The target was a VOC domain-containing protein.

Target sequence: MDKRLLDEDEVMQICFVTDDVVKSAQWFSDLTGKPMPQEGRAAEPEEAKAIYNGQSAEVGCRIMMFKFGNIDVEFLQPGPEKSAWRDLLEEKGPGCHHIAFRTRNLTKRDAYLESKGHKLLQRGEFDGSHGRYAYYDTVKDLGVMIELLEFDKDKEAQP

Starting minibinder: SDEELRRRAKVAAERKLEAFRRLAEEVGHKGSERRSSRIEELARDGSRKSLARAFFYIDTYSEEYARAASDEELRRDLSRLAARSNAWFRRLV

In silico complex, binder last:
């Protein structure tokens, strides 16, 4: 019986949702001296196979991610569709959206979070199809969402 | 008014789609026709939500194409199209 979310995985990413990802990232780049990252986005709908609130969905976003040692700082501008990203931006305005944890077993960790009353809100495959993400609406308890990240490279590794 | 904004947004989306098609052809990206058809369907639908999606896709695809473009003038045109499309997107959401 699982009694914890994580075996040993660390916080991997902190994300800020924003109305204007380029403006927010530029400000952060100017402040920190980190170069502007290349813009990313959600995978095409056919590749992402996103599910939002239990239903197949097309959800988009624009991402600019800064690398800091073992933690990434992500800025994310949601598309217009209802999504874990758009919902929080509309509810609370710009600010911290989630803390992300790396996991080697998303199915197990999803079951654990559900057993604690936190249902899967949104999931999808990464652009480039090398892994997947899942969001859990923990805003009431934590103030931000929790994201779990699972990478195919990690699952291919030998014990 | 919301209806006036929507009507103006539809005209803008149609103009930006025309620019997108021309610039995408200059880049030569293999996915351009499917992407243009998706945007056209959204602009033709004309609802506020569909127009916001149209501008979002024009923005994101134009930025992608700007990164692929070898010609500096083409890069500037694509970046300008992206920025103007984002401005409309933000007005609609």
């Amino acid at each position: 019986m699982d009694k914890r979310l994580l075996d040993e995985d660390e916080v991997m990413q902190i994300c800020f949702v924003t109305d204007d990802v380029v403006k927010s990232a530029q400000w952060f780049s100017d402040l920190t001296g980190k170069p502007m990252p290349q813009e990313g986005r959600a995978a095409e709908p056919e590749e992402a196979k996103a599910i939002y609130n239990g239903q197949s969905a097309e959800v988009g976003c624009r991402i600019m991610m800064f690398k800091f040692g073992n933690i990434d700082v992500e800025f994310l501008q949601p598309g217009p569709e209802k999504s874990a990203w758009r919902d929080l931006l509309e509810e609370k305005g710009p600010g911290c959206h989630h803390i992300a944890f790396r996991t080697r077993n998303l199915t197990k960790r999803d079951a654990y979070l559900e057993s604690k009353g936190h249902k899967l809100l949104q999931r999808g495959e990464f652009d480039g199809s090398h892994g997947r993400y899942a969001y859990y609406d923990t805003v009431k308890d934590l103030g931000v969402m929790i994201e779990l990240l699972e990478f195919d490279k990690d699952k291919e590794a030998q014990p | 008014s919301d209806e006036e904004l929507r009507r103006r947004a539809k005209v803008a989306a149609e103009r930006k789609l025309e620019a997108f098609r021309r610039l995408a052809e200059e880049v030569g990206h293999k996915g351009s026709e499917r992407r243009s058809s998706r945007i056209e369907e959204l602009a033709r639908d004309g609802s506020r939500k569909s127009l916001a999606r149209a501008f979002f896709y024009i923005d994101t695809y134009s930025e992608e194409y700007a990164r692929a473009a070898s010609d500096e003038e083409l890069r500037r045109d694509l970046s300008r199209l992206a920025a103007r499309s984002n401005a409309w997107f933000r007005r609609l959401v």

Every structure and outcome here was computed, so each verdict reflects a prediction rather than an experiment.

## Mutant 1: R38K

In the computational screen, R38K was predicted to leave binding about unchanged, so the starting design remained the reference, the best design so far. The binder's Arg38, on helix 2, had formed salt bridges with the target's Glu44 and Glu46 and rested against Pro45. Lysine kept the charge but hardly reached this patch, suggesting that those contacts were dispensable.

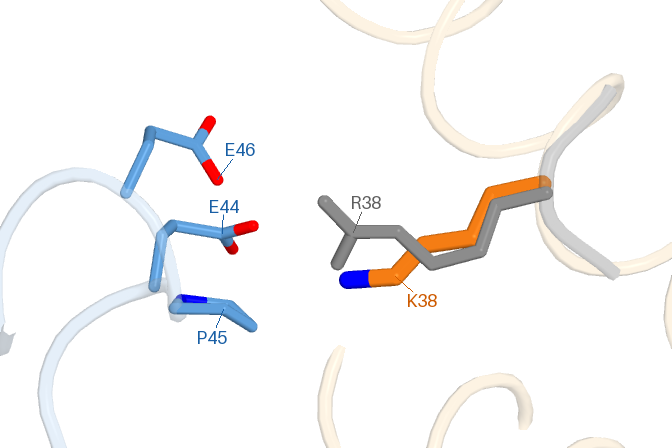
R38K beside the target's Glu44, Pro45 and Glu46, with the old side chain gray, the new one orange and target residues blue. The close-ups each come from a single predicted structure, whose polar contacts are dashed; the description keeps to bonds found in a majority of the models.

## Mutant 2: E64M/R67W

Between the reference and E64M/R67W, the better predicted binder was the reference. On helix 3, tryptophan lay against the target's Gln38 as Arg67 had, but methionine gave up Glu64's salt bridge to the target's Arg41. The binder's Asn86 also lost its hydrogen bond to the target's Arg62. The missing charge pair was a plausible cause, although neither swap was tested alone.

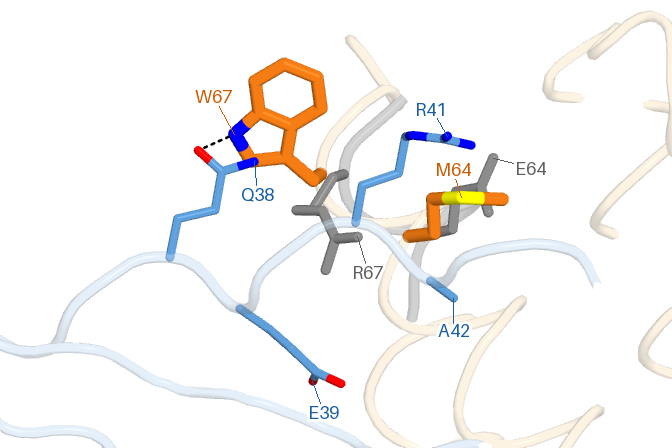
E64M/R67W with the target's Gln38, Glu39, Arg41 and Ala42.

## Mutant 3: F89Y

The F89Y mutant was modelled as a far weaker binder than the reference. Phe89, on helix 4, had covered the target's Gly79 and Pro80. Tyrosine kept the proline contact and hydrogen-bonded to the target's Arg86 and Pro78 backbone, but no longer covered Gly79. Perhaps fitting a polar hydroxyl here cost more than the new bonds repaid.

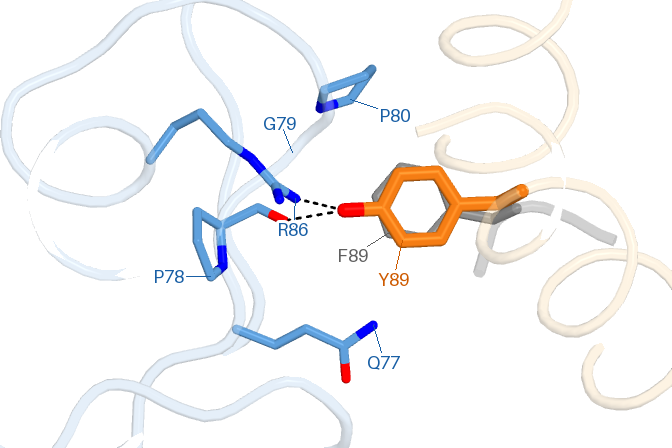
F89Y with the target's Gln77 to Pro80 and Arg86.

## Mutant 4: E63Q

Next came E63Q, which was predicted to hurt binding. Glu63, on helix 3, sat near the target's Glu39, so removing its charge might have relieved repulsion. Glutamine, however, only grazed Glu39 and Arg62, and the binder's Thr60 shifted from the target's Arg62 to Arg41. The contacts did not clearly explain the loss.

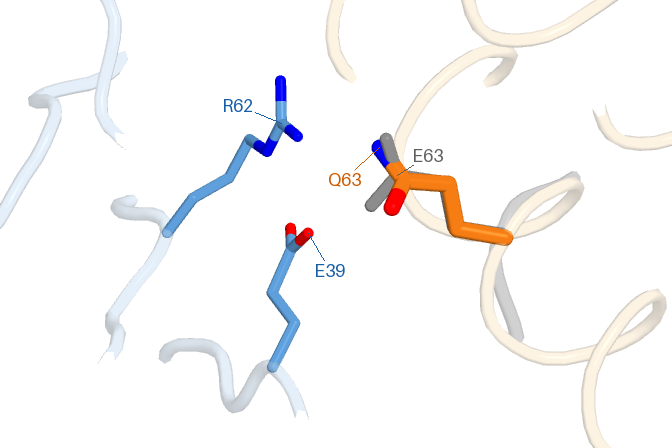
E63Q near the target's Glu39 and Arg62.

## Mutant 5: F56N

The screen predicted that F56N would greatly weaken binding. The ring of Phe56, on helix 3, had spanned two target segments, Gly60 to Arg62 and Gly79 to Pro80. The small, polar asparagine merely brushed Pro80, and the binder adopted a different pose. Glycines leave backbone exposed for a flat ring to lie on, which probably made Phe56 an anchor.

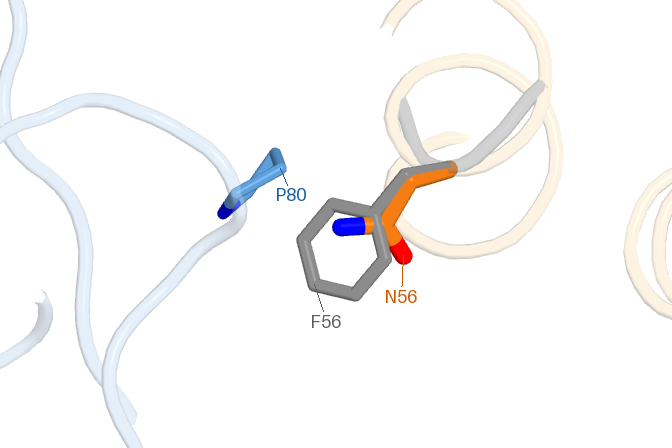
F56N near the target's Pro80, with the old binder laid onto the new pose.

## Mutant 6: R53N

Of the reference and R53N, the reference was by far the better predicted binder. Arg53, on helix 3, had paired with the target's Glu58 and Glu81. Asparagine still touched Pro80 and Glu81 and hydrogen-bonded to the latter, but both salt bridges vanished. A long, positive side chain seemed important here, even though the binder's Arg38 picked up a bridge to Glu58.

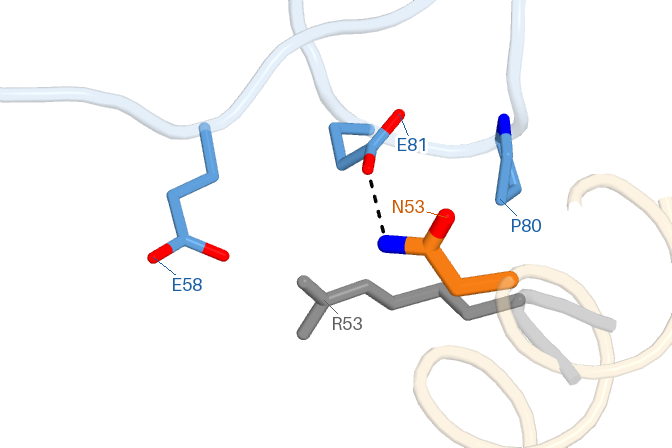
R53N with the target's Glu58, Pro80 and Glu81.

## Mutant 7: Y57R

The Y57R mutant was a stronger predicted binder than the reference and replaced it. Tyr57, on helix 3, had only skimmed the target's Pro45, Glu58 and Glu81, whereas arginine formed a salt bridge with Glu58. The binder's Phe56 also reached the target's Pro78, while its Arg38 left Pro45. The gain probably came from matching an acidic patch with positive charge.

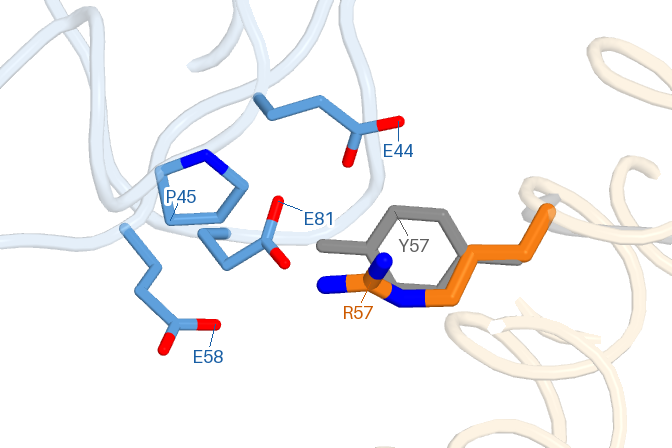
Y57R among the target's Glu44, Pro45, Glu58 and Glu81.

## Mutant 8: R34K/R67Q

Then came R34K/R67Q, which greatly helped predicted binding and became the reference. On helix 2, lysine lost Arg34's salt bridge to the target's Glu46. On helix 3, glutamine preserved Arg67's contact with the target's Gln38 and its hydrogen bond to the Glu39 backbone, and added packing against Glu39. The binder's Arg90 gained a hydrogen bond to the target's Asp19 backbone. A closer fit may have helped, but neither swap could be credited alone.

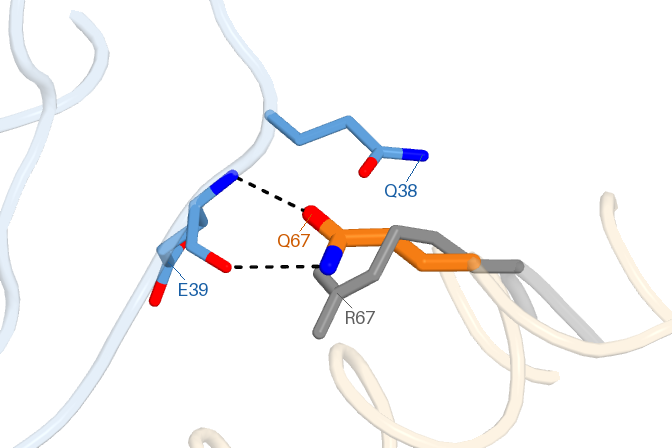
R67Q beside the target's Gln38 and Glu39.

## Mutant 9: E63D

In the screen, E63D was predicted to weaken binding. Aspartate, like glutamate, lay against the target's similarly charged Glu39, but the binder's Gln67 lost its packing there. Since glutamine had also fared worse, position 63 appeared to prefer glutamate's combination of length and charge.

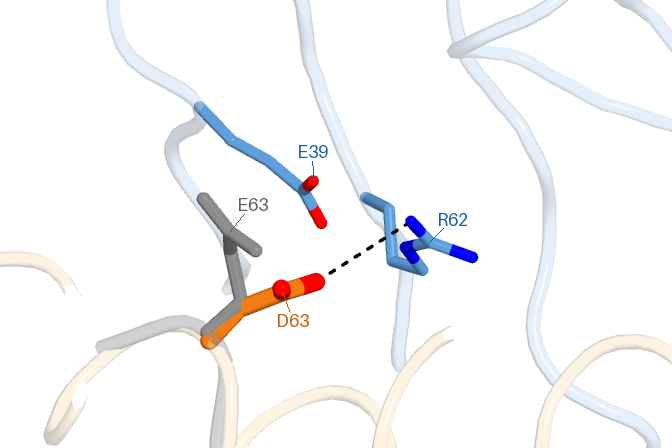
E63D near the target's Glu39 and Arg62.

## Mutant 10: V93I

Between the reference and V93I, neither was predicted to bind better, and the swap was dropped. Val93, at the binder's C-terminus, had rested on the target's Pro80, while isoleucine made only glancing contact with Pro80 and Arg86. This terminal contact seemed to contribute little.

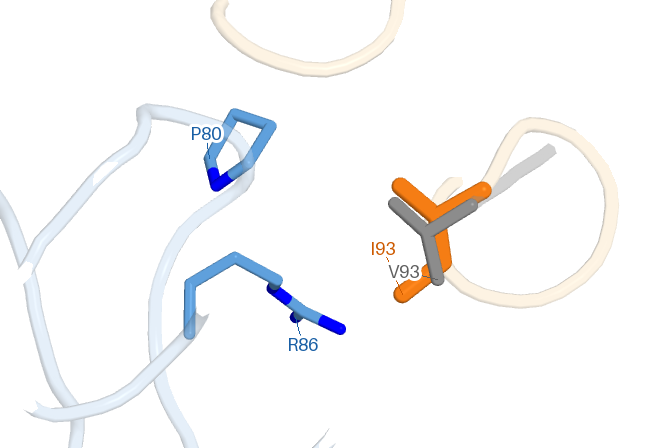
V93I beside the target's Pro80 and Arg86.

## Mutant 11: Y61K/F89L

The Y61K/F89L mutant was computed to bind more weakly than the reference. On helix 3, lysine replaced Tyr61's hydrogen bond and packing at the target's Glu44 with a salt bridge. Leucine lost Phe89's hold on the target's Gly79 and Pro80 and scarcely reached Gln77. Losing either ring could have been responsible.

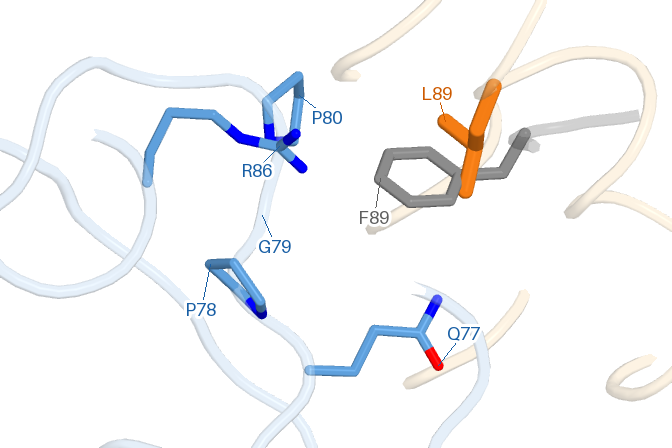
F89L with the target's Gln77 to Pro80 and Arg86.

## Mutant 12: N86R/F89R

The next pair, N86R/F89R, badly hurt predicted binding. On helix 4, Asn86 had hydrogen-bonded to the target's Arg62 and Gln77, and Phe89 had covered Gly79 and Pro80. The mutant could not be placed reliably, so its contacts were unknown. Long, positive side chains may have been poorly suited to a site near the target's own Arg62 and Arg86.

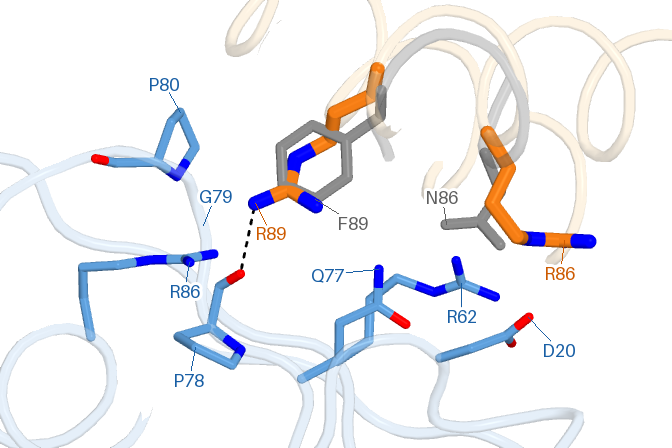
N86R/F89R with the target's Asp20, Arg62, Gln77 to Pro80 and Arg86.

## Mutant 13: D59F/E64L

The screen predicted weaker binding for D59F/E64L. Both helix 3 swaps removed salt bridges, from Asp59 to the target's Arg62 and from Glu64 to its Arg41. Phenylalanine still leaned on Arg62, but leucine hardly met Arg41. Meanwhile, Arg62 paired with the binder's Glu63 and lost contact with Phe56. The effects of the two swaps could not be separated.

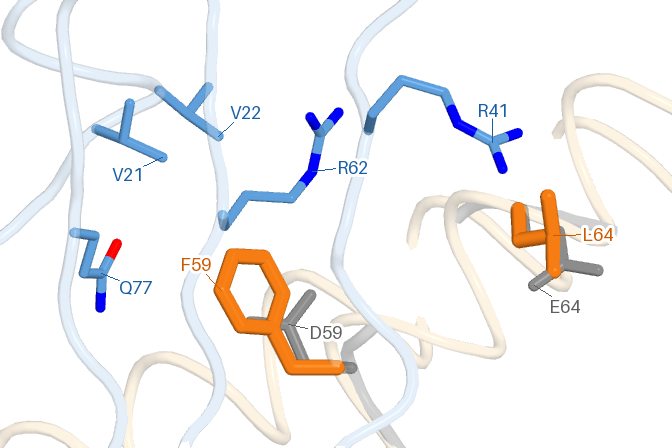
D59F/E64L with the target's Val21, Val22, Arg41, Arg62 and Gln77.

## Mutant 14: E64Q

Of the reference and E64Q, the better predicted binder was the reference. Glutamine, similar in size to glutamate, stayed against the target's Arg41 but could not form the salt bridge. This single swap pointed to the charge itself, consistent with the losses in both double mutants that had removed Glu64.

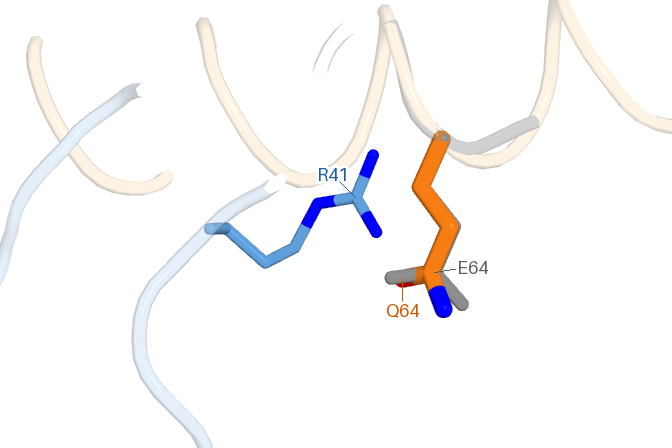
E64Q beside the target's Arg41.

## Mutant 15: F89Y

Tried again on the current reference, F89Y gave a weaker predicted binder. This time tyrosine stayed on the target's Gly79 and Pro80 and hydrogen-bonded to its Arg86 and the backbone of Pro78 and Gly79, while the binder's Ala52 slipped off Pro80. Extra hydrogen bonds again seemed not to repay the cost of accommodating the hydroxyl.

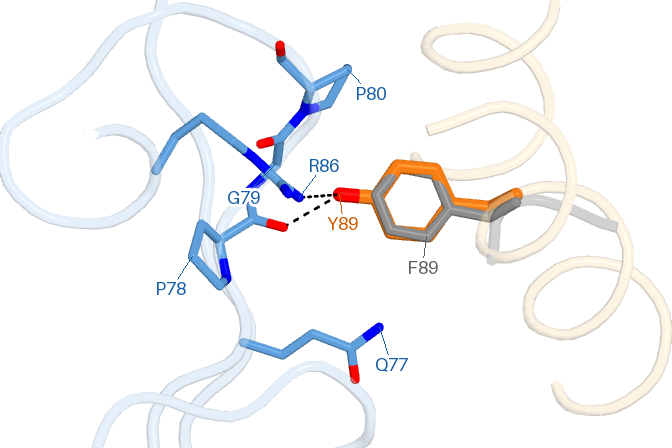
F89Y beside the target's Gln77 to Pro80 and Arg86.

## Mutant 16: F56T

F56T followed, and it was predicted to hurt binding severely. The binder's Phe56 had stretched across the target's Gly60 to Arg62 and Pro78 to Pro80. With threonine, no trustworthy arrangement of the complex emerged. Like asparagine, it was probably too small and polar to replace the ring.

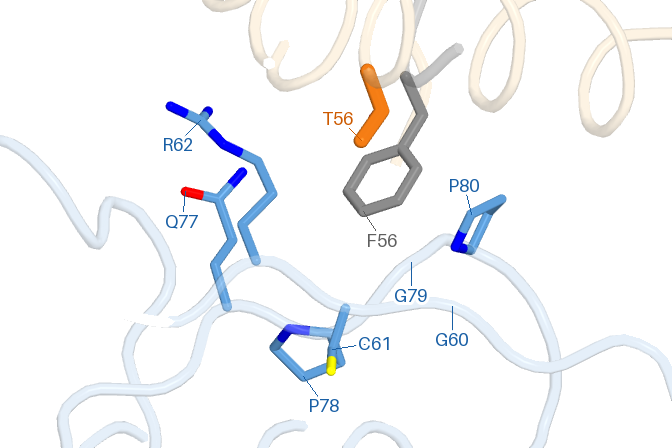
F56T with the target's Gly60 to Arg62 and Gln77 to Pro80.

## Mutant 17: Y61F

The Y61F mutant was about equal to the reference in predicted binding and was not kept. Phenylalanine lost Tyr61's hydrogen bond to the target's Glu44 but lay against both Glu44 and Arg41. The hydroxyl therefore appeared optional when the ring remained.

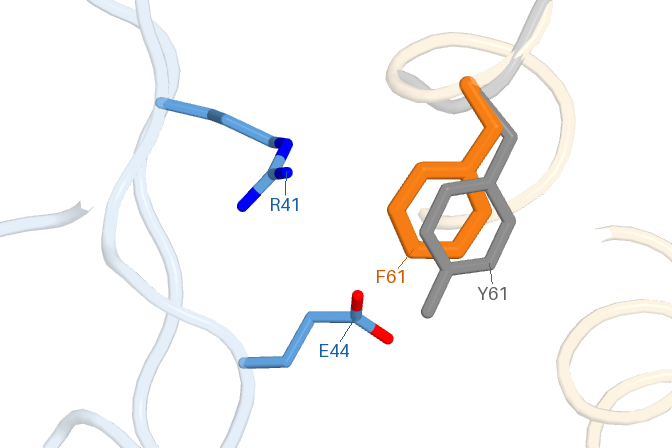
Y61F with the target's Arg41 and Glu44.

## Mutant 18: D59V

Between the reference and D59V, the better predicted binder was the mutant, which was kept. Valine gave up Asp59's salt bridge to the target's Arg62 but still packed there, and it removed a negative charge near the target's Glu39. The binder's Thr60 and Val93 gained contacts with the target's Arg41 and Arg86, respectively. Relief of repulsion may have outweighed the lost bridge. In D59F/E64L, the bulkier ring or the loss of Glu64 could have masked that benefit.

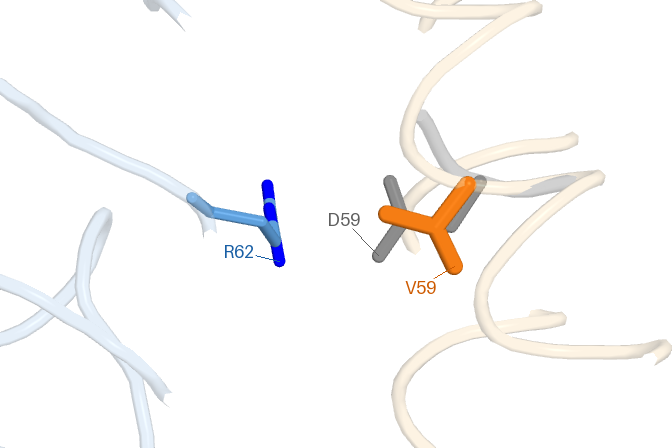
D59V beside the target's Arg62.

## What the predictions favored

The best design carried R34K/Y57R/D59V/R67Q. It was predicted to bind far better than the start, with a confidently modelled interface.

Final sequence: SDEELRRRAKVAAERKLEAFRRLAEEVGHKGSEKRSSRIEELARDGSRKSLARAFFRIVTYSEEYAQAASDEELRRDLSRLAARSNAWFRRLV

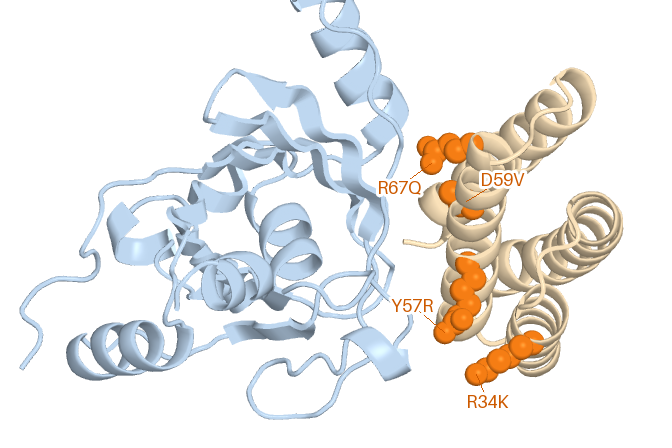
The final complex, with the target pale blue, the binder pale orange and side chains that differ from the start as orange spheres.

The predictions favored phenylalanine at binder positions 56 and 89, lying on the target's surface around Gly79 and Pro80. Around these rings, they favored complementary charges: Arg53 and Arg57 facing the target's Glu58 and Glu81 patch, and Glu64 facing its Arg41. Position 59 did better with compact, nonpolar valine, and position 63 with glutamate despite the acid nearby. Lys34 and Gln67 were favored as a pair, and in the final model Lys34 did form a salt bridge with the target's Glu46. Positions 38, 61 and 93 tolerated conservative swaps.

The changes to avoid in the binder were small polar residues at 56, a hydroxyl on the ring at 89, arginines at 86 and 89 together, a shorter acid at 63, and loss of charge at 53, 63 or 64.